Client: A phenylalanine on one strand of my target, a MutT/NUDIX family protein, sits amid the site facing my nanobody.

Target: MTSKNRAALIIIDDSKILLVHRFKNGEEYYVFPGGGIEEGESVEDAATREAKEETGLDVTISKKIWENKNNDRIEYYFLVDKFSGELATEIGGPEQKTQSADNVYRLEWVVIDKIKDLKLLPEEIKLKLLKNYQSGSLV

Starting nanobody: QVQLVESGGGLVQPGGSLRLSCAASRSLLSFIYMGWYRQAPGKERESVASHLTGGPPLYADSVKGRFTISRDNAKNTVYLQMNSLKPEDTAVYYCTTGERGGDGPSWGQGTQVTVSS

Computed backbone of the complex, before any changes:
Amino acid sequence: MTSKNRAALIIIDDSKILLVHRFKNGEEYYVFPGGGIEEGESVEDAATREAKEETGLDVTISKKIWENKNNDRIEYYFLVDKFSGELATEIGGPEQKTQSADNVYRLEWVVIDKIKDLKLLPEEIKLKLLKNYQSGSLV
Amino acid sequence: QVQLVESGGGLVQPGGSLRLSCAASRSLLSFIYMGWYRQAPGKERESVASHLTGGPPLYADSVKGRFTISRDNAKNTVYLQMNSLKPEDTAVYYCTTGERGGDGPSWGQGTQVTVSS
Repeated sequence: MTSKNRAALIIIDDSKILLVHRFKNGEEYYVFPGGGIEEGESVEDAATREAKEETGLDVTISKKIWENKNNDRIEYYFLVDKFSGELATEIGGPEQKTQSADNVYRLEWVVIDKIKDLKLLPEEIKLKLLKNYQSGSLV
Repeated sequence: QVQLVESGGGLVQPGGSLRLSCAASRSLLSFIYMGWYRQAPGKERESVASHLTGGPPLYADSVKGRFTISRDNAKNTVYLQMNSLKPEDTAVYYCTTGERGGDGPSWGQGTQVTVSS
């Protein structure tokens, strides 16, 4: 068993959220940018590092807004306060995921009102995003 | 609903070439992803070529340099050019696509390619 806890990011600009659109092994879905938390790394540091590695953006974390238990790991979701830089065309860094014919993805700004029609995983976080955005709670 | 129809398969000798076609029921401009998979008897389906808009085409190592994915937007058709064919390329080939914000991918019914002397 080698699961690491995960830090993922909620990055909103205007009415759009930054997601990863993935086609992998014959499946199409969206996920939040993020990755594994390393030993000795705080969850906030992991979120900042993963934002840079996965999106190319330098982010300032506002808060951890949600947690999700997935099997034997915990996934932490961080609301981003502000960001700067240019989106990466590919995910970089030492643990970078290299695209291949059976695993391609791109970063997309997605209008939040449209996420109800997407296969965005995990479903529990998708529902929280919709509810909290519609109520104005993501400030 | 996107409908995809593959054609161009057949029997060919080792070293030969085939061009597969995948006719789409709507404009290719609506697709952000186009790909080809294949499945040989007794094997799992595997990706052969993928093209995600904004990036270069990517190929399985076993076909790199021999196969080329392309498209003709005017004909709403995606192609797989297969050169230097080998017996190991024998499979049913499937076209697959994904749209912006869609609920895909969509799949065709497949076309048989047989490479044999």

Consultant: That is target Phe23, covered by binder Ile32, Tyr33 and Leu52. Numbering is sequential along each chain, not by an antibody scheme. Every structure and binding effect here is computed, not measured. Each mutant modifies the best nanobody so far, the template.

Client: What does p.Ile32Glu + p.Tyr33Leu + p.Ser50Leu + p.Leu52Arg do?

Consultant: It is expected to reduce affinity greatly. Ser50 hydrogen-bonds to the backbone of target Ala101, and the other three surround target Phe23. The mutant has no reliable placement. Two charges on a hydrophobic patch may be costly, but neither is tested alone.

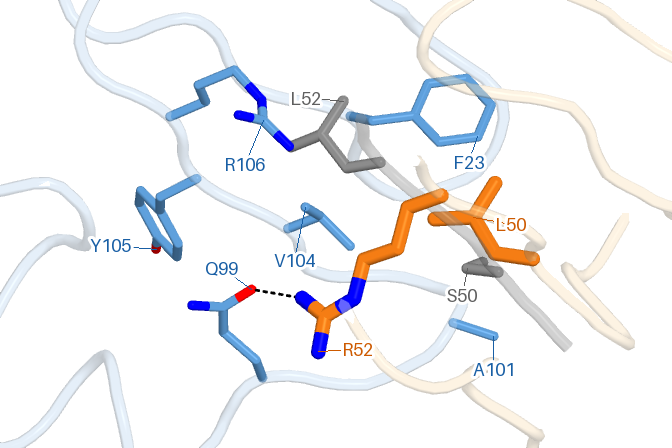
Binder p.Leu52Arg + p.Ser50Leu by target Phe23 and Ala101, with old side chains gray, new ones orange and target residues blue. Each close-up shows one of several predicted models, with close polar atoms joined by dashes; some don't hold up in repeat predictions, and the text doesn't count them.

Client: And p.Thr53Gly + p.Gly98Ser?

Consultant: It underperforms badly in silico. Thr53 only grazes target Arg106, and Gly98 target Phe23 and Glu28. With no dependable mutant structure, such light contacts leave the loss unexplained.

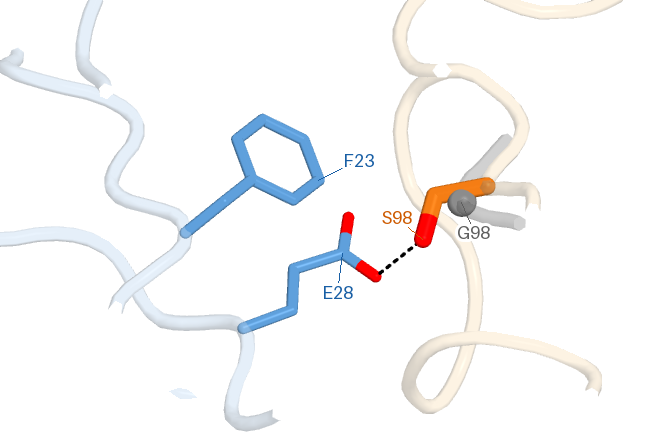
Binder p.Gly98Ser near target Phe23 and Glu28.

Client: How about p.Tyr59Phe + p.Gly102Arg?

Consultant: A far poorer predicted binder. The original residues brush target Ala101 and Glu28, respectively. Arginine might seem to suit that glutamate, yet no convincing complex emerges; perhaps CDR3 needs glycine's flexibility.

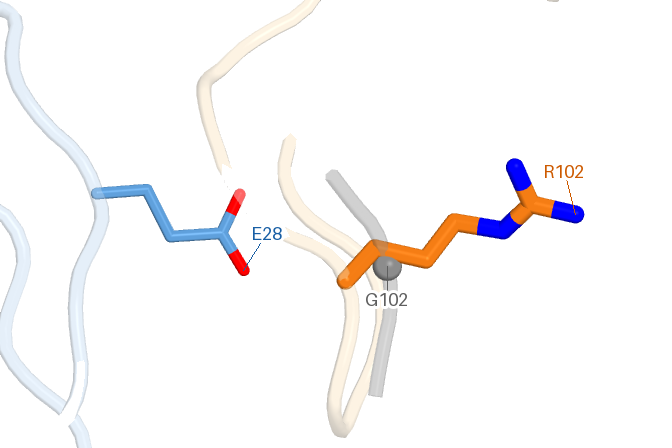
Binder p.Gly102Arg, laid onto the template's pose, near target Glu28.

Client: What of p.Ile32Asn + p.Arg100Trp?

Consultant: The modelled interaction gets much weaker, and its geometry is uncertain. Replacing Arg100 removes a like charge near target Arg106, but polar asparagine probably sacrifices Ile32's packing against target His21, Phe23 and Arg106.

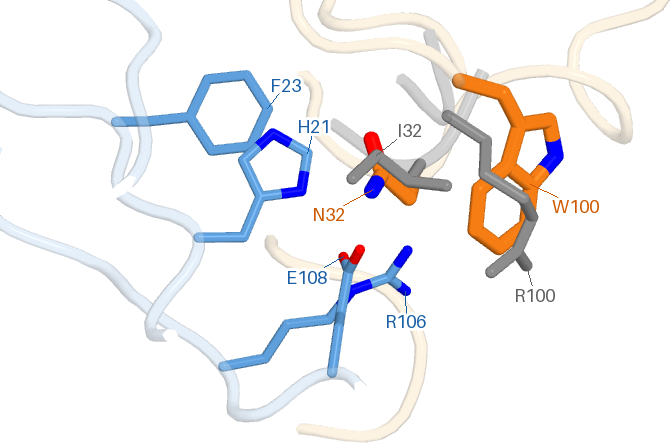
Binder p.Ile32Asn + p.Arg100Trp with target His21, Phe23 and Arg106.

Client: And p.Ser50Asn + p.Pro105Arg?

Consultant: It underperforms heavily in silico, without a settled position. Small Ser50 bonds to target Ala101, while Pro105 rests on target Gly26, Glu27 and Glu28. The larger polar replacements may fit poorly.

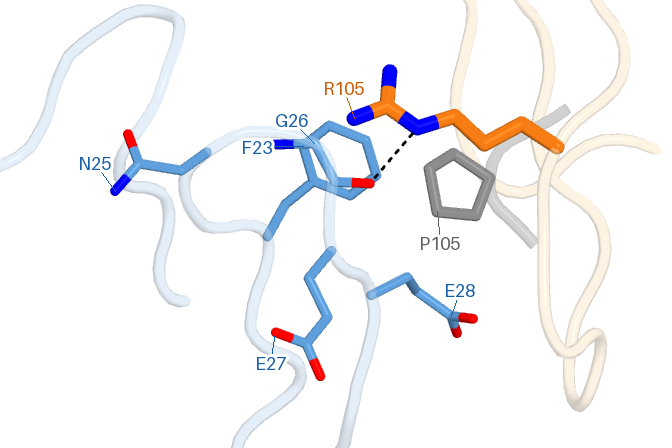
Binder p.Pro105Arg beside target Gly26, Glu27 and Glu28.

Client: What about p.Tyr59Met + p.Gly101Leu?

Consultant: This is expected to enhance affinity and becomes the template. In CDR3, Leu101 keeps glycine's backbone hydrogen bond to target Tyr30 and adds hydrophobic contact with target Leu118. That plausibly explains the gain, since position 59 still only skims target Ala101, though the substitutions are not separated. Ser50 also gains packing against target Val104, while Pro105 loosens from target Gly26 and Glu27.

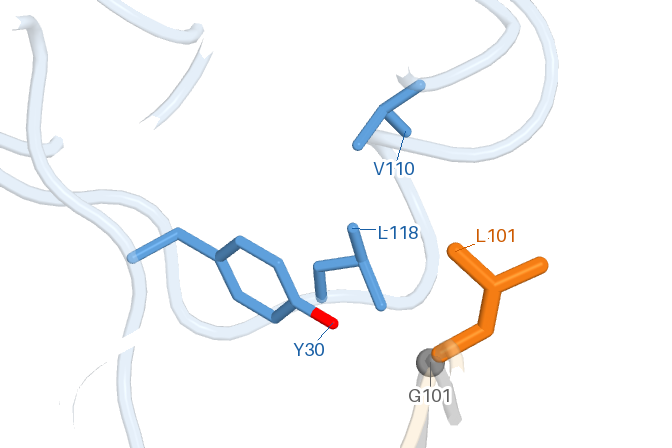
Binder p.Gly101Leu with target Tyr30 and Leu118.

Client: And p.Ser50Leu + p.Leu52Tyr + p.Met59Leu + p.Leu101Asn?

Consultant: A much poorer predicted binder, with no trustworthy arrangement. It gives up Ser50's hydroxyl and the leucine against target Leu118, and tyrosine may crowd Leu52's place beside target Phe23.

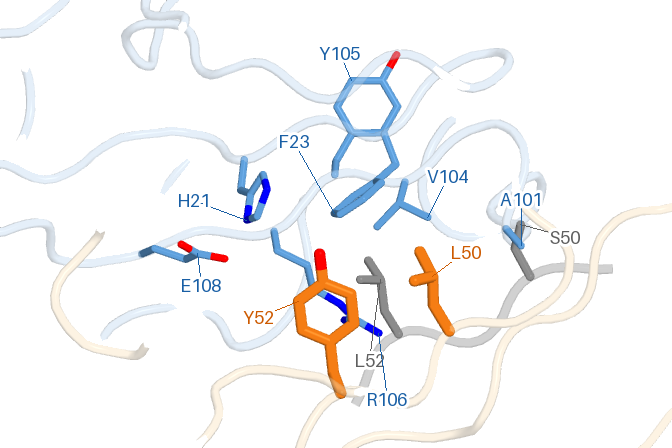
Binder p.Leu52Tyr + p.Ser50Leu near target Phe23, Ala101 and Val104.

Client: How does p.Leu52Ile + p.Met59Ile + p.Gly102Gln + p.Asp103Tyr fare?

Consultant: The modelled interaction gets far weaker. Yet Ile52 retains leucine's partners, target Phe23, Val104, Tyr105 and Arg106, and Tyr103 adds packing against target Leu118 and Lys119. Ser50 loses target Val104, but the contacts hardly explain so large a drop.

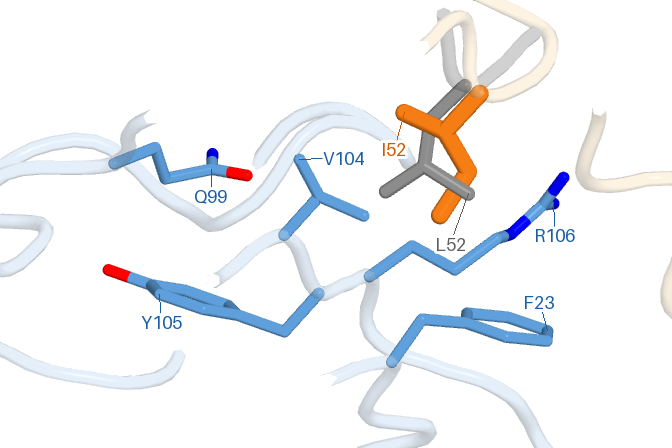
Binder p.Leu52Ile among target Phe23, Val104, Tyr105 and Arg106.

Client: And p.Leu58Phe + p.Gly102Pro?

Consultant: It underperforms in silico. In CDR2, Phe58 keeps target Gln99 and Ser100 and adds Val104, while binder Arg100 gains a salt bridge to target Glu108. The backbone hydrogen bond to target Glu28 shifts from binder Gly104 to Arg100, suggesting that proline reshapes CDR3 unfavorably.

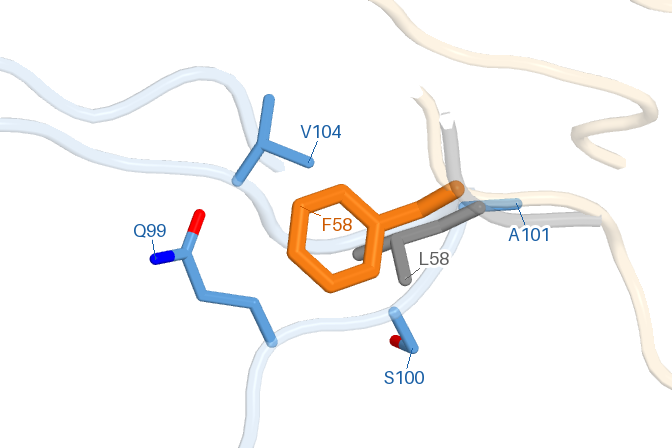
Binder p.Leu58Phe by target Gln99, Ser100 and Val104.

Client: What does p.Gly98Leu + p.Asp103Gln do?

Consultant: It is expected to reduce affinity sharply. Gly98 lies just within reach of target Phe23, and Asp103 of target Glu28 and Asp117. Leucine may lack room, though the mutant cannot be placed reliably.

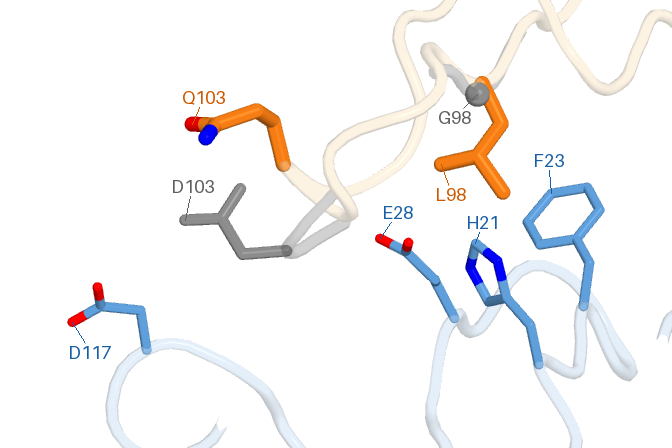
Binder p.Gly98Leu + p.Asp103Gln near target Phe23, Glu28 and Asp117.

Client: And p.Tyr33His + p.Gly98Thr + p.Glu99Tyr + p.Asp103Ser?

Consultant: A far poorer predicted binder, with no clear docking. Of the replaced residues, only Tyr33 packs firmly, against target Phe23 and Val104. Smaller, more polar histidine may cover them less well.

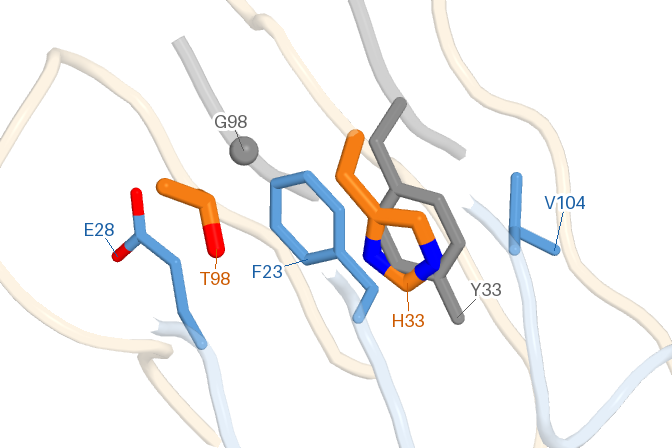
Binder p.Tyr33His + p.Gly98Thr with target Phe23, Glu28 and Val104.

Client: How about p.Ile32Pro + p.Leu101Val + p.Gly102Ser + p.Asp103Asn?

Consultant: It underperforms severely in silico, leaving its contacts uncertain. Proline could distort CDR1 where Ile32 meets target Phe23, and shorter valine may fall short of target Leu118.

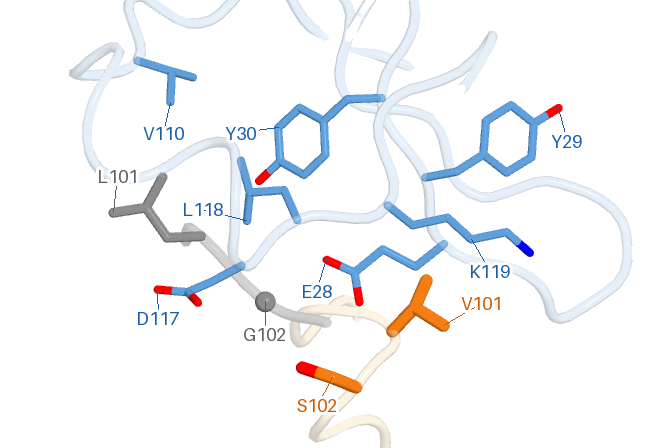
Binder p.Leu101Val + p.Gly102Ser, overlaid on the template's pose, near target Tyr30 and Leu118.

Client: And p.Ser50Phe + p.Leu52Arg?

Consultant: The modelled interaction gets much weaker, with no credible complex. Phenylalanine cannot make serine's hydrogen bond to target Ala101, and arginine brings charge to hydrophobic target Phe23 and Val104. Either CDR2 substitution could be responsible.

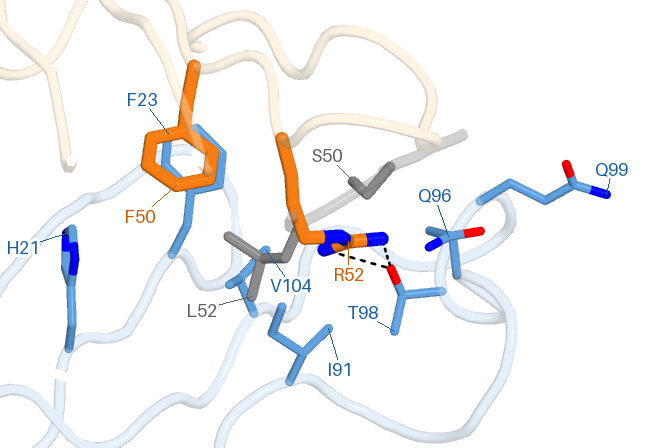
Binder p.Leu52Arg + p.Ser50Phe with target Phe23, Gln99 and Val104.

Client: What of p.Tyr33Ile + p.Leu52Asn + p.Glu99Phe + p.Leu101Arg?

Consultant: It is expected to reduce affinity greatly. Its placement is unresolved, but replacing two partners of target Phe23, plus the leucine against target Leu118, probably undoes much hydrophobic packing.

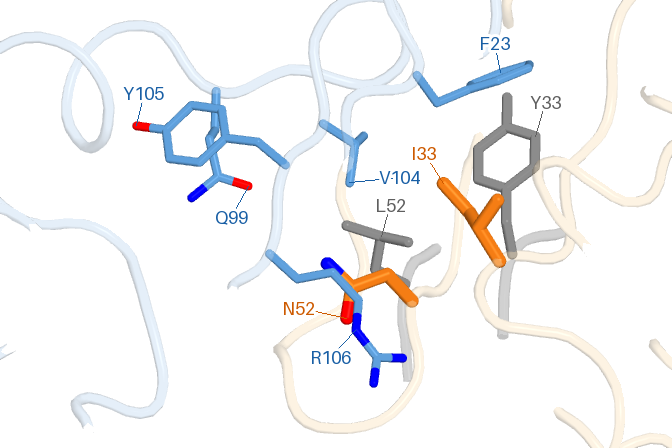
Binder p.Leu52Asn + p.Tyr33Ile beside target Phe23 and Val104.

Client: And p.Gly102Asn + p.Pro105Asn?

Consultant: A poorer predicted binder. Position 102 stays peripheral, while Asn105 turns proline's light touch on target Glu28 into packing and a backbone hydrogen bond. Asp103 gains target Leu118 and Lys119, but Leu52 loses target Arg106. Extra contacts evidently need not help.

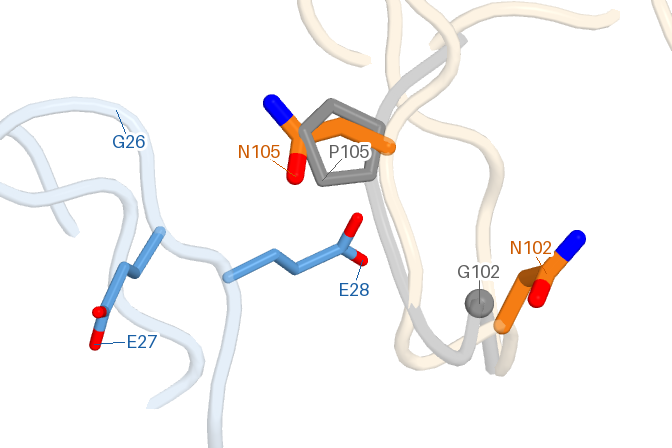
Binder p.Gly102Asn + p.Pro105Asn by target Gly26, Glu27 and Glu28.

Client: How does p.Leu52Arg + p.Leu58Met + p.Leu101Tyr + p.Pro105His fare?

Consultant: It underperforms badly in silico and finds no definite orientation. Three packing leucines go at once. Arginine beside target Phe23 is again suspect, though never tested alone.

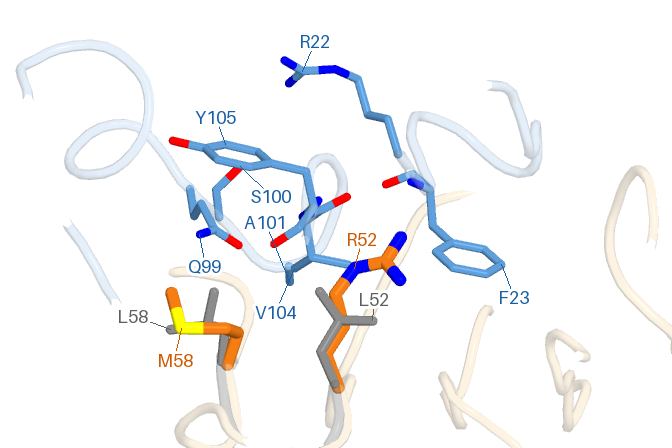
Binder p.Leu52Arg + p.Leu58Met, laid onto the template's pose, near target Phe23, Gln99 and Val104.

Client: And p.Tyr33Asn + p.Thr53Trp + p.Leu101Val + p.Pro105Ala?

Consultant: The modelled interaction gets far weaker. The new contacts are unclear, but losing Tyr33's ring against target Phe23 and shortening Leu101 plausibly remove useful packing.

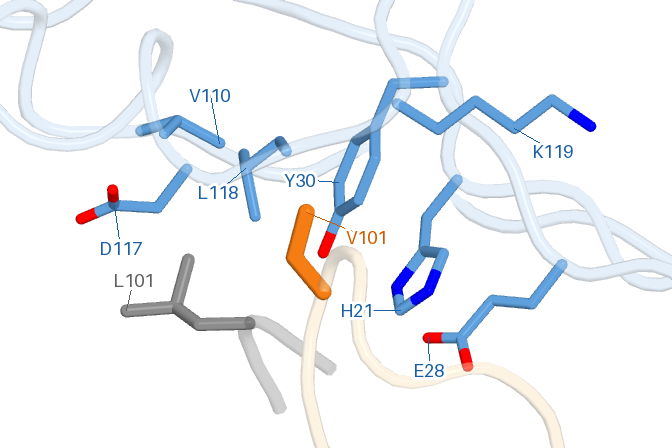
Binder p.Leu101Val, overlaid on the template's pose, near target Tyr30 and Leu118.

Client: What about p.Leu29Ser + p.Ile32Leu + p.Arg100Tyr + p.Pro105Leu?

Consultant: It outperforms in silico and becomes the template. Where Ile32 packs only against target Phe23, Leu32 also reaches His21 and Arg106. Arg100 has no steady partner, whereas Tyr100 lies against target Arg106, a suitable neighbor for an aromatic ring. Leu105 replaces proline's glancing contacts with packing across target Phe23, Gly26, Glu27 and Glu28. Position 29 has no consistent contact either way, and Leu52 loses target Arg106. Fuller burial of the phenylalanine is a plausible cause, but no substitution earns sole credit.

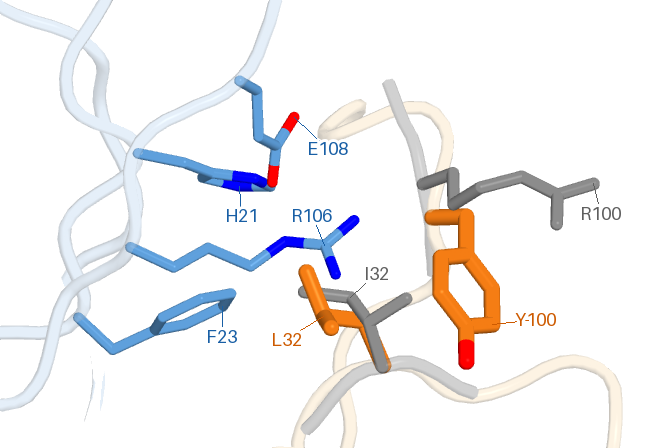
Binder p.Ile32Leu + p.Arg100Tyr with target His21, Phe23 and Arg106.

Client: Which design is best overall?

Consultant: The one carrying p.Leu29Ser + p.Ile32Leu + p.Tyr59Met + p.Arg100Tyr + p.Gly101Leu + p.Pro105Leu. It is a far better predicted binder than the start, with a moderately confident interface.

Its sequence: QVQLVESGGGLVQPGGSLRLSCAASRSLSSFLYMGWYRQAPGKERESVASHLTGGPPLMADSVKGRFTISRDNAKNTVYLQMNSLKPEDTAVYYCTTGEYLGDGLSWGQGTQVTVSS

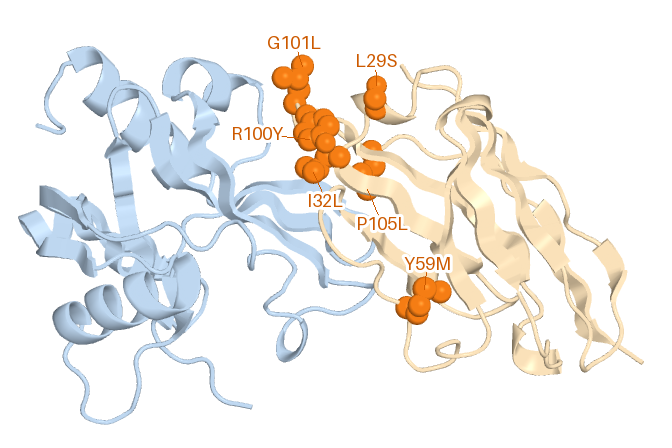
The whole final complex, with the target pale blue, the binder pale orange and side chains differing from the start as orange spheres.

Client: So what does this target want?

Consultant: The predictions favor hydrophobic cover around target Phe23, from binder leucines at 32, 52 and 105 and tyrosine at 33. They favor tyrosine at 100 against target Arg106, and Leu58 against target Gln99, Ser100 and Val104. Leu101 accompanies one gain, though its contacts are not prominent in the final model.

Hydrogen bonds flank this core: binder Ser47 and Ser50 to the backbone of target Ala101, framework Tyr37 to that of target Gly26, and binder Gly104's backbone to target Glu28.

Since substitutions always come in groups, the warnings are inferences: avoid charged or polar side chains at 32 and 52, larger ones at 50, and replacing Tyr33, Gly98 or Gly102.